Researcher: The target is a DUF1488 domain-containing protein from Pseudomonadota. Its site combines a strand, adjoining loops and nearby helices.

Target sequence: MEIKFEKKEAYDINNEGLLFDALVDGEKVTCVATREALWEGLEGDQVLSLQAAFEAGQERIQDAARVLIADGVQRSHGLEDLPQPVVVKRAHIAVV

Starting minibinder, 93 residues: GIVERRFRMSRAEFERAFDILLERGETPTFTDLDGNTLTVRIDSDGNAILVADNYEAFGLEAPVRVRNITISIEDGNLVLQVDRTRYIFEVVQ

This is the structural model for those sequences.
């Protein structure tokens, strides 16, 4: 399973976080990095803007998303049944 | 289907909304060229409500309870998607 990521200038009000897209074997999966993941999980706190925190911690956010997608696909009978958005929370990236 | 409604927004209002949204992670006010405003508010029960100072300007009759809200920048435009409706604010110079 190959996962690539694409930038997105979007905010999800319901999950309170920045949206980004994963391309899972060419299929688009919507992901969100929560405010808490960005400001608390990446150790940048609220000194950086949310966008700056996302850019600075992009690799860690994307690594967490890969794990969540892989686990979710195994539980959901394939990609088409994967619940979206895939939510990257503080807990998914807090451990160094 | 998806319903699209198009409005115009000044560059100054767009830059203000962009900063609120992507730098601060907060919900901006959507202001058209005539100064009419569209806002998402949370009611006392925790429900999101679409509210305007001039509902007719946005094709509405009254406050609307909404569930799925995404705010994005698409092709340089500020887009509020609320359930099945997209409010597209095209930036003018």

Modeller: The binder's fifth strand pairs with the target backbone at Glu9, Tyr11 and Ile13, while its first helix and following loop reach target Tyr11, Arg35 and Ser49 through Gln51. All structures and binding outcomes here are computed, not measured.

Researcher: Binder helix residue Glu23 hydrogen-bonds to target Ser49 and Leu50; Ile71, on the fifth strand, pairs with target Tyr11 and touches Ile13. Do E23N and I71V weaken or strengthen the predicted grip?

Modeller: They strengthen it in the prediction, making this the working design. Only the Ser49 hydrogen bond goes, while binder Leu22 gains contact with target Ala10, and binder Thr70 with target Leu19. Shorter side chains may allow closer seating, though neither change can be credited alone.

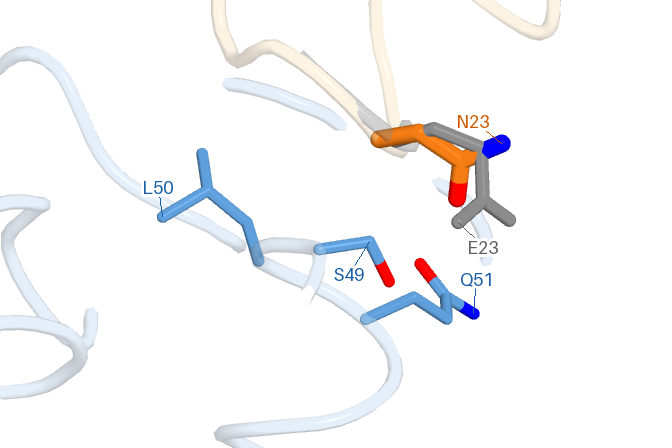
E23N near target Ser49, Leu50 and Gln51, with the old side chain gray, the new one orange and target residues blue. Throughout, dashed lines are the polar contacts of just the one model drawn; a bond that most other predictions lack is treated as absent in the text.

Researcher: In the binder helix, Leu21 rests against target Tyr11, and Arg24's backbone hydrogen-bonds to target Arg35. What is the verdict on L21F with R24T?

Modeller: Very unfavourable; predicted binding falls sharply. No reliable bound arrangement emerges, so contacts cannot explain why.

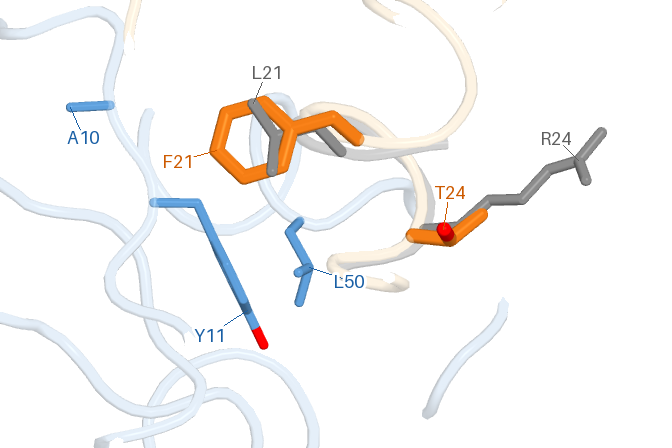
L21F and R24T near target Ala10, Tyr11 and Leu50.

Researcher: Binder Leu21 meets target Tyr11, while fifth-strand Ile69 touches target Ile13 and bonds through its backbone to Ile13 and Asn14. Would L21A with I69A mature the predicted affinity?

Modeller: Yes, computed affinity rises greatly, and both changes join the working design. The alanines keep those contacts. Binder Leu22 now reaches target Tyr11 and binder Val40 reaches target Ile13, although binder Arg24 loses its bond. Removing bulk probably lets neighbouring residues close in.

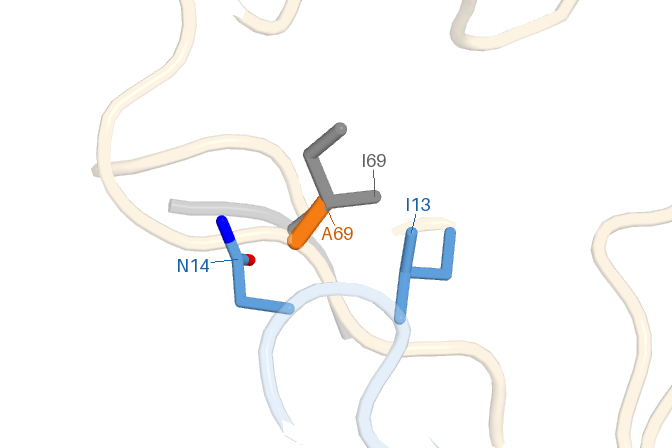
I69A beside target Ile13 and Asn14.

Researcher: Binder Ala21 touches target Tyr11, and the backbone of binder loop residue Arg67 bonds to target Asn14. Would A21G with R67E hurt?

Modeller: Yes, they are predicted to hurt. Glu67 keeps the bond and binder Asn23 gains one to target Gln51, but Gly21 scarcely reaches Tyr11. Losing alanine's methyl may cost both packing and helix stability.

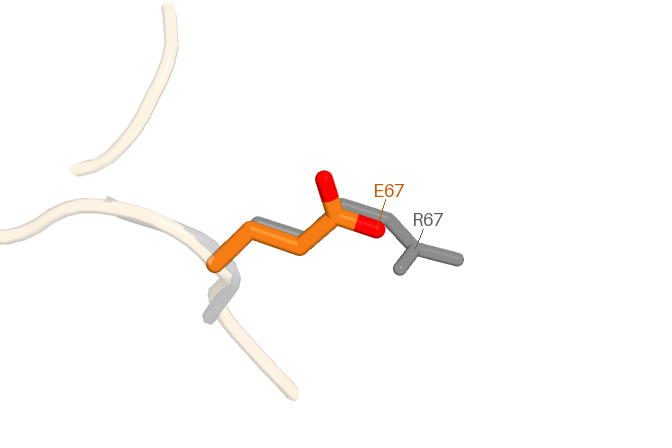
R67E, with no target residue close enough to be drawn.

Researcher: In the binder loop, Gly25's backbone bonds to target Tyr11 and Arg35; third-strand Val40 touches target Ile13. Is G25M with V40W an upgrade?

Modeller: No, a large predicted downgrade. Met25 keeps its bonds and spreads over target residues including Leu18, Leu38 and Leu50, and Trp40 adds Tyr11. However, binder Ala21, Leu22 and Thr27 each lose packing, suggesting that the bulk displaces the existing fit.

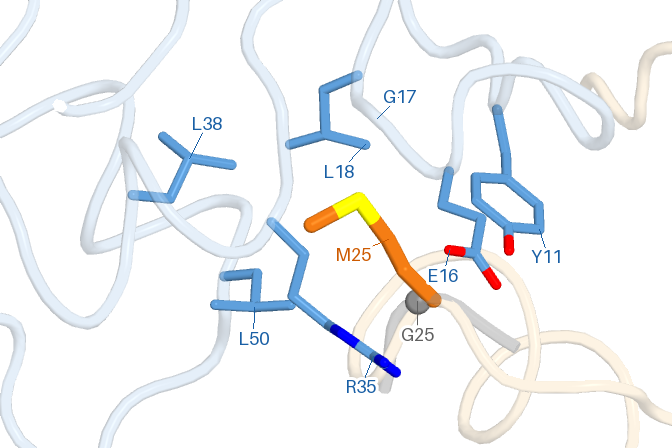
G25M among target Tyr11, Leu18, Arg35, Leu38 and Leu50.

Researcher: Binder Arg24 now only grazes target Arg35, Trp39 and Leu50, while binder Ala69 lies against target Ile13. With R24F and A69H, is the binder expected to be less sticky?

Modeller: Yes, far less sticky in the prediction, with no dependable complex to inspect. Histidine might crowd the strand pairing, but that is conjecture.

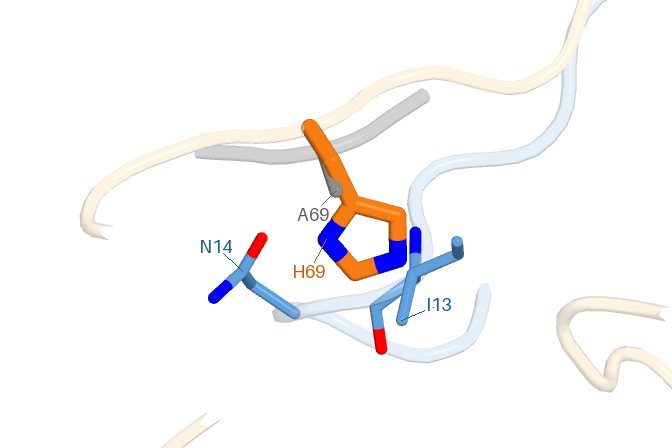
A69H laid onto the earlier design's pose, beside target Ile13 and Asn14.

Researcher: Binder Ala21 contacts target Tyr11, and binder Arg24 remains peripheral. How do A21F and R24T affect the modelled grip?

Modeller: The modelled grip weakens greatly. Phe21 still touches Tyr11 and Thr24 stays peripheral, but binder Leu22 loses target Glu9, Ala10 and Tyr11. The ring plausibly props the helix away.

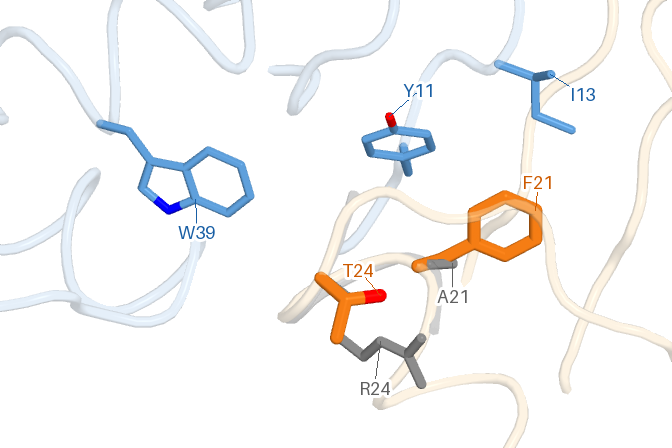
A21F and R24T near target Tyr11, Ile13 and Trp39.

Researcher: Binder helix residue Phe18 hardly meets target Glu9 and Gln51, and fourth-strand Ala48 has no steady contact. What is the verdict on F18R with A48R?

Modeller: Favourable; predicted binding goes up, and the working design takes both. Arg18 forms a salt bridge with Glu9, while Arg48 lies against target Asn14 and hydrogen-bonds to its backbone. Binder Leu22 loses target Tyr11. Long, charged side chains seem to reach polar partners that the old ones could not engage.

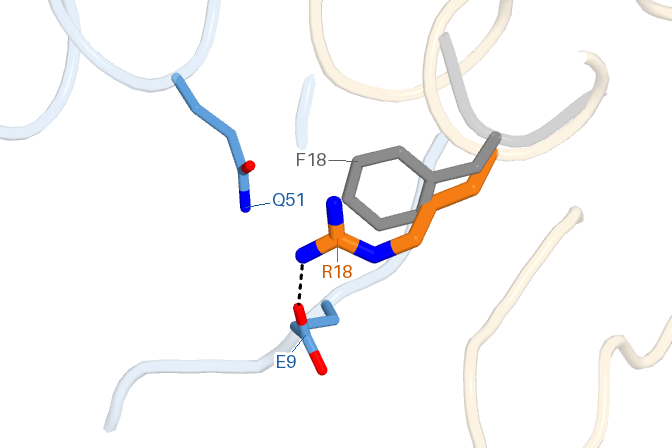
F18R near target Glu9 and Gln51.

Researcher: Binder Gly25 bonds to target Tyr11 and Arg35, and binder Arg67 to target Asn14. Would G25I with R67H count as maturing the predicted affinity?

Modeller: No, predicted affinity erodes. His67 keeps its backbone bond, but Ile25 trades glycine's bonds for packing, and binder Leu22 stops resting on target Gln51. The added hydrophobic contact apparently fails to compensate.

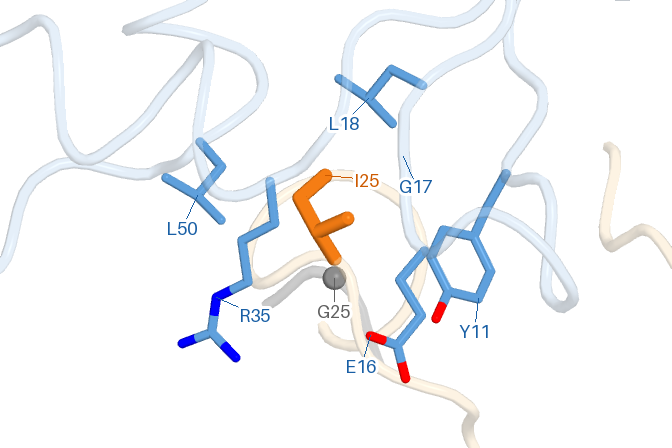
G25I among target Tyr11, Gly17, Leu18, Arg35 and Leu50.

Researcher: Along the binder's fifth strand, Val71 pairs with target Tyr11 and touches Ile13, while Ile73 pairs with and touches target Glu9. Would V71Y with I73K hurt?

Modeller: Yes, they are predicted to hurt badly. Tyr71 adds packing against Tyr11, and Lys73 forms a salt bridge with Glu9. But binder Arg18 loses its own bridge, Ala21 its packing and Leu22 its backbone bond to target Gln51. Lysine may compete for the charge while tyrosine crowds the helix.

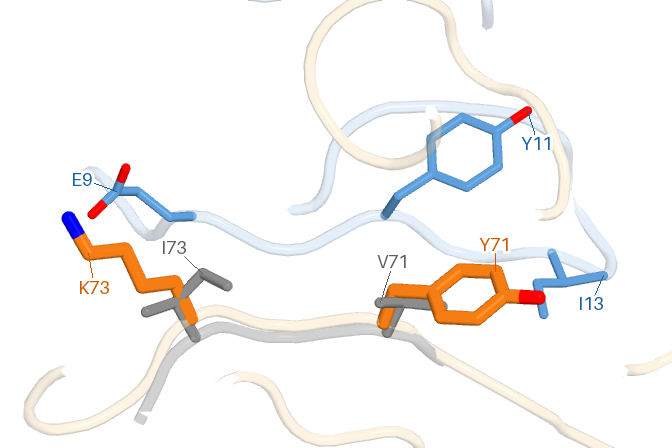
V71Y and I73K beside target Glu9, Tyr11 and Ile13.

Researcher: Binder Ala69 and Val71 both sit against target Ile13. Is A69R with V71I an upgrade?

Modeller: No, a steep downgrade as modelled. The strands stay paired and Arg69 hydrogen-bonds to target Asn14, yet binder Ala21 and Thr27 lose their packing and Leu22 its backbone bond. Extra volume on the strand probably unseats its neighbours.

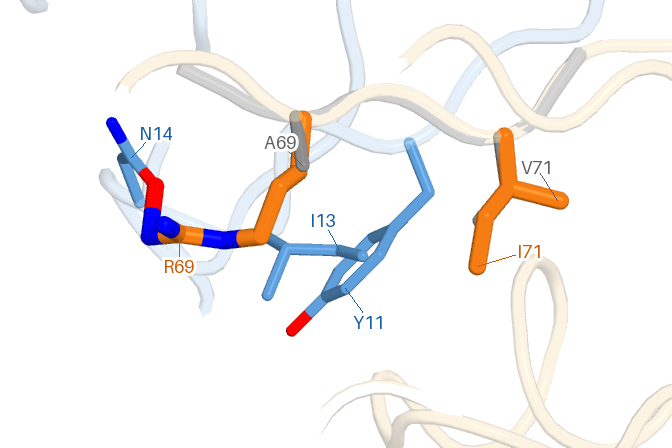
A69R and V71I beside target Tyr11, Ile13 and Asn14.

Researcher: Binder Ala21 and Gly25 both engage target Tyr11, with Gly25 also bonding to target Arg35. Do A21V and G25W reduce the expected stickiness?

Modeller: Yes, expected stickiness drops sharply. Those contacts persist, and Trp25 lies against target Arg35, Trp39, Ser49 and Leu50. However, binder Leu22 loses target Ala10 and its Gln51 bond, and binder Asn23 leaves target Ser49, suggesting a displaced helix end.

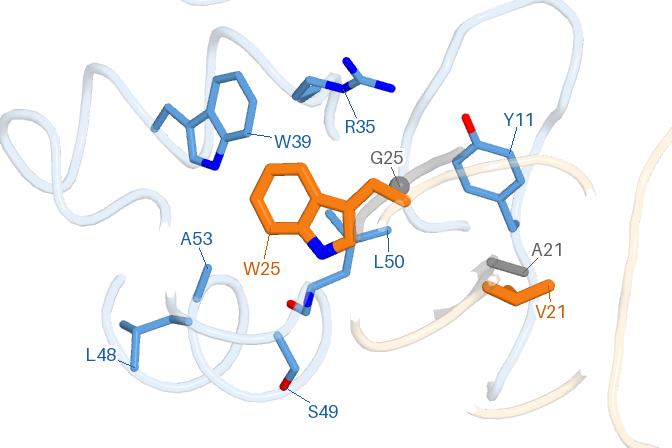
G25W and A21V near target Tyr11, Arg35, Trp39, Ser49 and Leu50.

Researcher: Binder Leu22 touches target Glu9, Ala10 and Gln51; binder loop residue Glu26 only brushes target Tyr11 and Arg35. Do L22R and E26M tighten or loosen the predicted grip?

Modeller: They are predicted to loosen it considerably. Arg22 swaps leucine's packing for a salt bridge with Glu9, while binder Arg18 loses its bridge and Ile73 its packing there. Met26 stays marginal. The new bridge probably just replaces the old one, at the expense of packing.

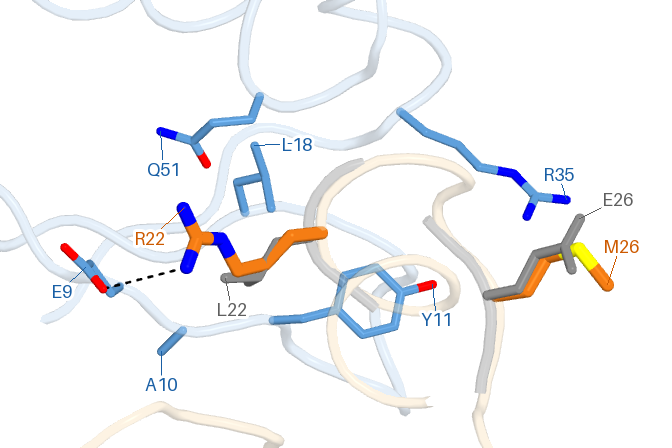
L22R and E26M near target Glu9, Ala10, Tyr11, Arg35 and Gln51.

Researcher: Binder Ala21 leans on target Tyr11, and binder Val71 on target Ile13. What verdict do A21W and V71M get?

Modeller: Strongly unfavourable; computed binding goes down. Trp21 covers target Glu9 through Tyr11, and Met71 adds packing against Tyr11, but binder Leu22 and Thr27 lose contacts. The larger side chains seem to take space their neighbours need.

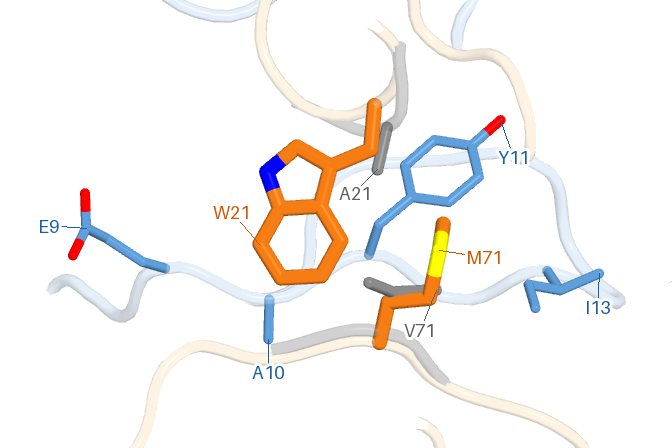
V71M and A21W beside target Glu9, Ala10, Tyr11 and Ile13.

Researcher: Binder Gly25 bonds to target Tyr11 and Arg35, and sixth-strand Leu80 scarcely reaches target Ile13. Would G25Q with L80F mature the modelled affinity?

Modeller: No, modelled affinity erodes severely. Gln25 keeps the bonds and adds packing against target Tyr11, Leu18 and Leu50, while Phe80 stays marginal. Binder Thr27 and Val40 both lose target Ile13, so even a polar side chain may shift this loop.

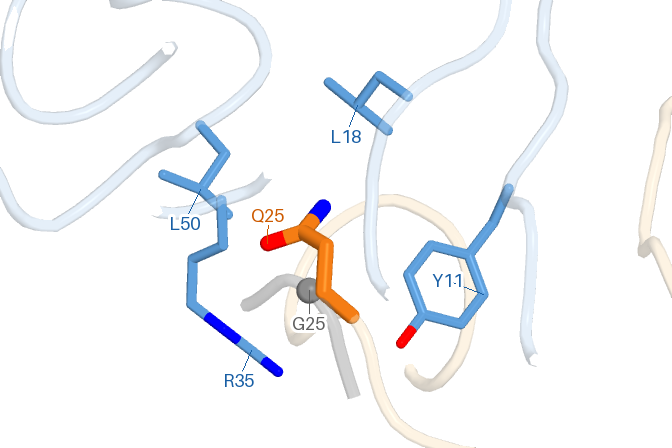
G25Q among target Tyr11, Leu18, Arg35 and Leu50.

Researcher: Binder Arg48 holds target Asn14, and binder Val71 meets target Tyr11 and Ile13. Would R48Q with V71R do harm?

Modeller: Yes, severe harm is predicted. No trustworthy bound structure results, so I can only infer that a long, charged residue at 71 suits hydrophobic Ile13 poorly.

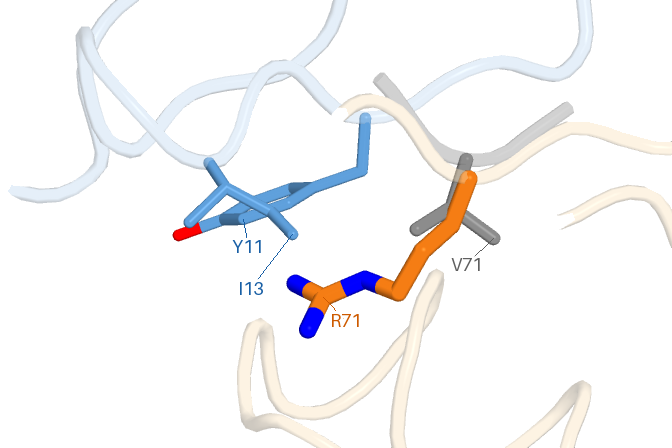
V71R near target Tyr11 and Ile13.

Researcher: Binder Arg48 bonds to the backbone of target Asn14, a residue that binder loop residue Asn68 merely skims. Is R48S with N68Y an upgrade?

Modeller: More of a sidegrade: predicted binding is about the same, and the working design stays. Both new residues only graze Asn14. Arg48's contacts therefore look dispensable, hinting that binder Arg18 matters more, unless Tyr68 somehow compensates.

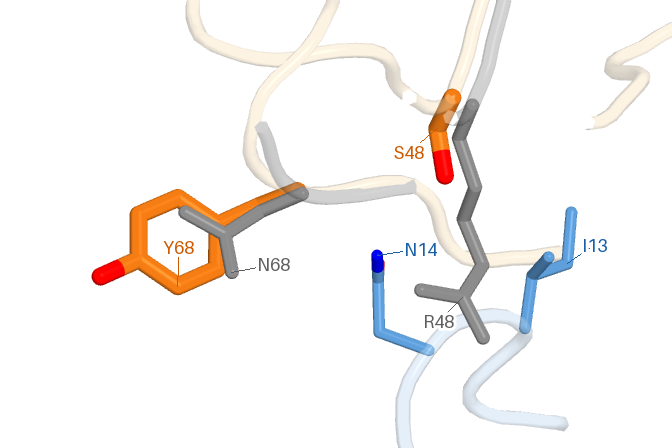
R48S and N68Y near target Ile13 and Asn14.

Researcher: Binder Gly25 bonds to target Tyr11 and Arg35, which binder Glu26 only brushes. With G25I and E26S, is the binder predicted to be less sticky?

Modeller: Yes, much less sticky as computed. Ile25 packs widely but loses the Tyr11 bond, and Ser26 stays marginal. Binder Leu22 and Asn23 lose their backbone bonds to target Gln51 and Leu50, suggesting that isoleucine pries the helix end away.

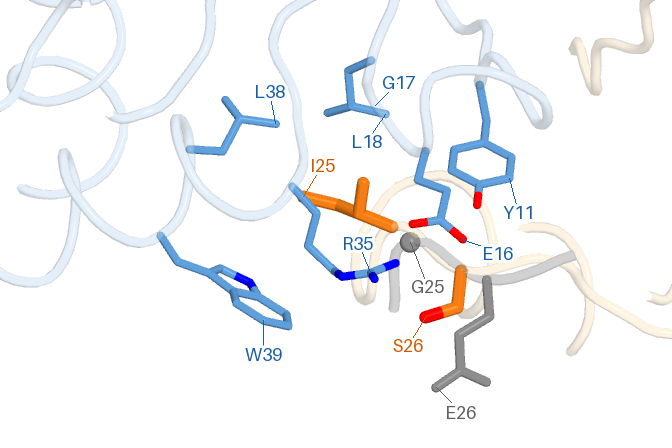
G25I and E26S among target Tyr11, Leu18, Arg35, Leu38 and Trp39.

Researcher: Which variant ranks best overall?

Modeller: The working design carrying F18R, L21A, E23N, A48R, I69A and I71V, which is predicted to bind far better than the start.

Its sequence: GIVERRFRMSRAEFERARDIALNRGETPTFTDLDGNTLTVRIDSDGNRILVADNYEAFGLEAPVRVRNATVSIEDGNLVLQVDRTRYIFEVVQ

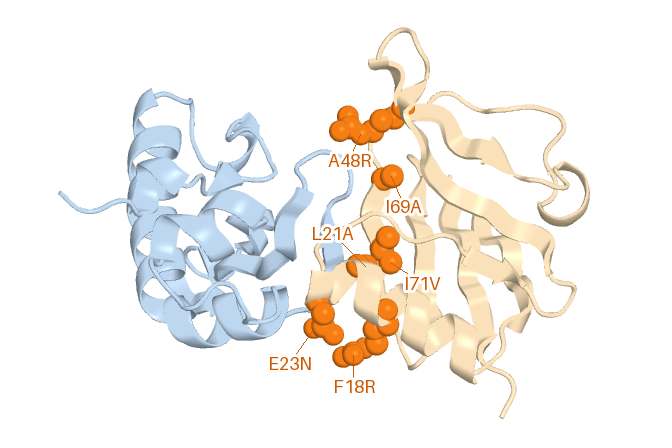
The whole final complex, with the target pale blue, the binder pale orange and side chains that differ from the start as orange spheres.

Researcher: What does this target want from a binder?

Modeller: The predictions favour a close backbone fit, though paired changes leave individual preferences inferred. Binder positions 69, 71 and 73 pair with target Ile13, Tyr11 and Glu9, and fare best as alanine, valine and isoleucine. In the binder helix, they favour alanine at 21 against target Tyr11, leucine at 22 for packing, asparagine at 23 beside target Ser49, and arginine at 18 for target Glu9. Glycine at binder position 25 supplies backbone bonds without bulk, while arginine at 48 appears optional.

They argue against any side chain tried at 25, larger residues at 21, 69 or 71, glycine at 21, and a second positive charge competing for target Glu9. Added contacts repeatedly accompany worse predicted binding when existing packing or backbone bonds are lost.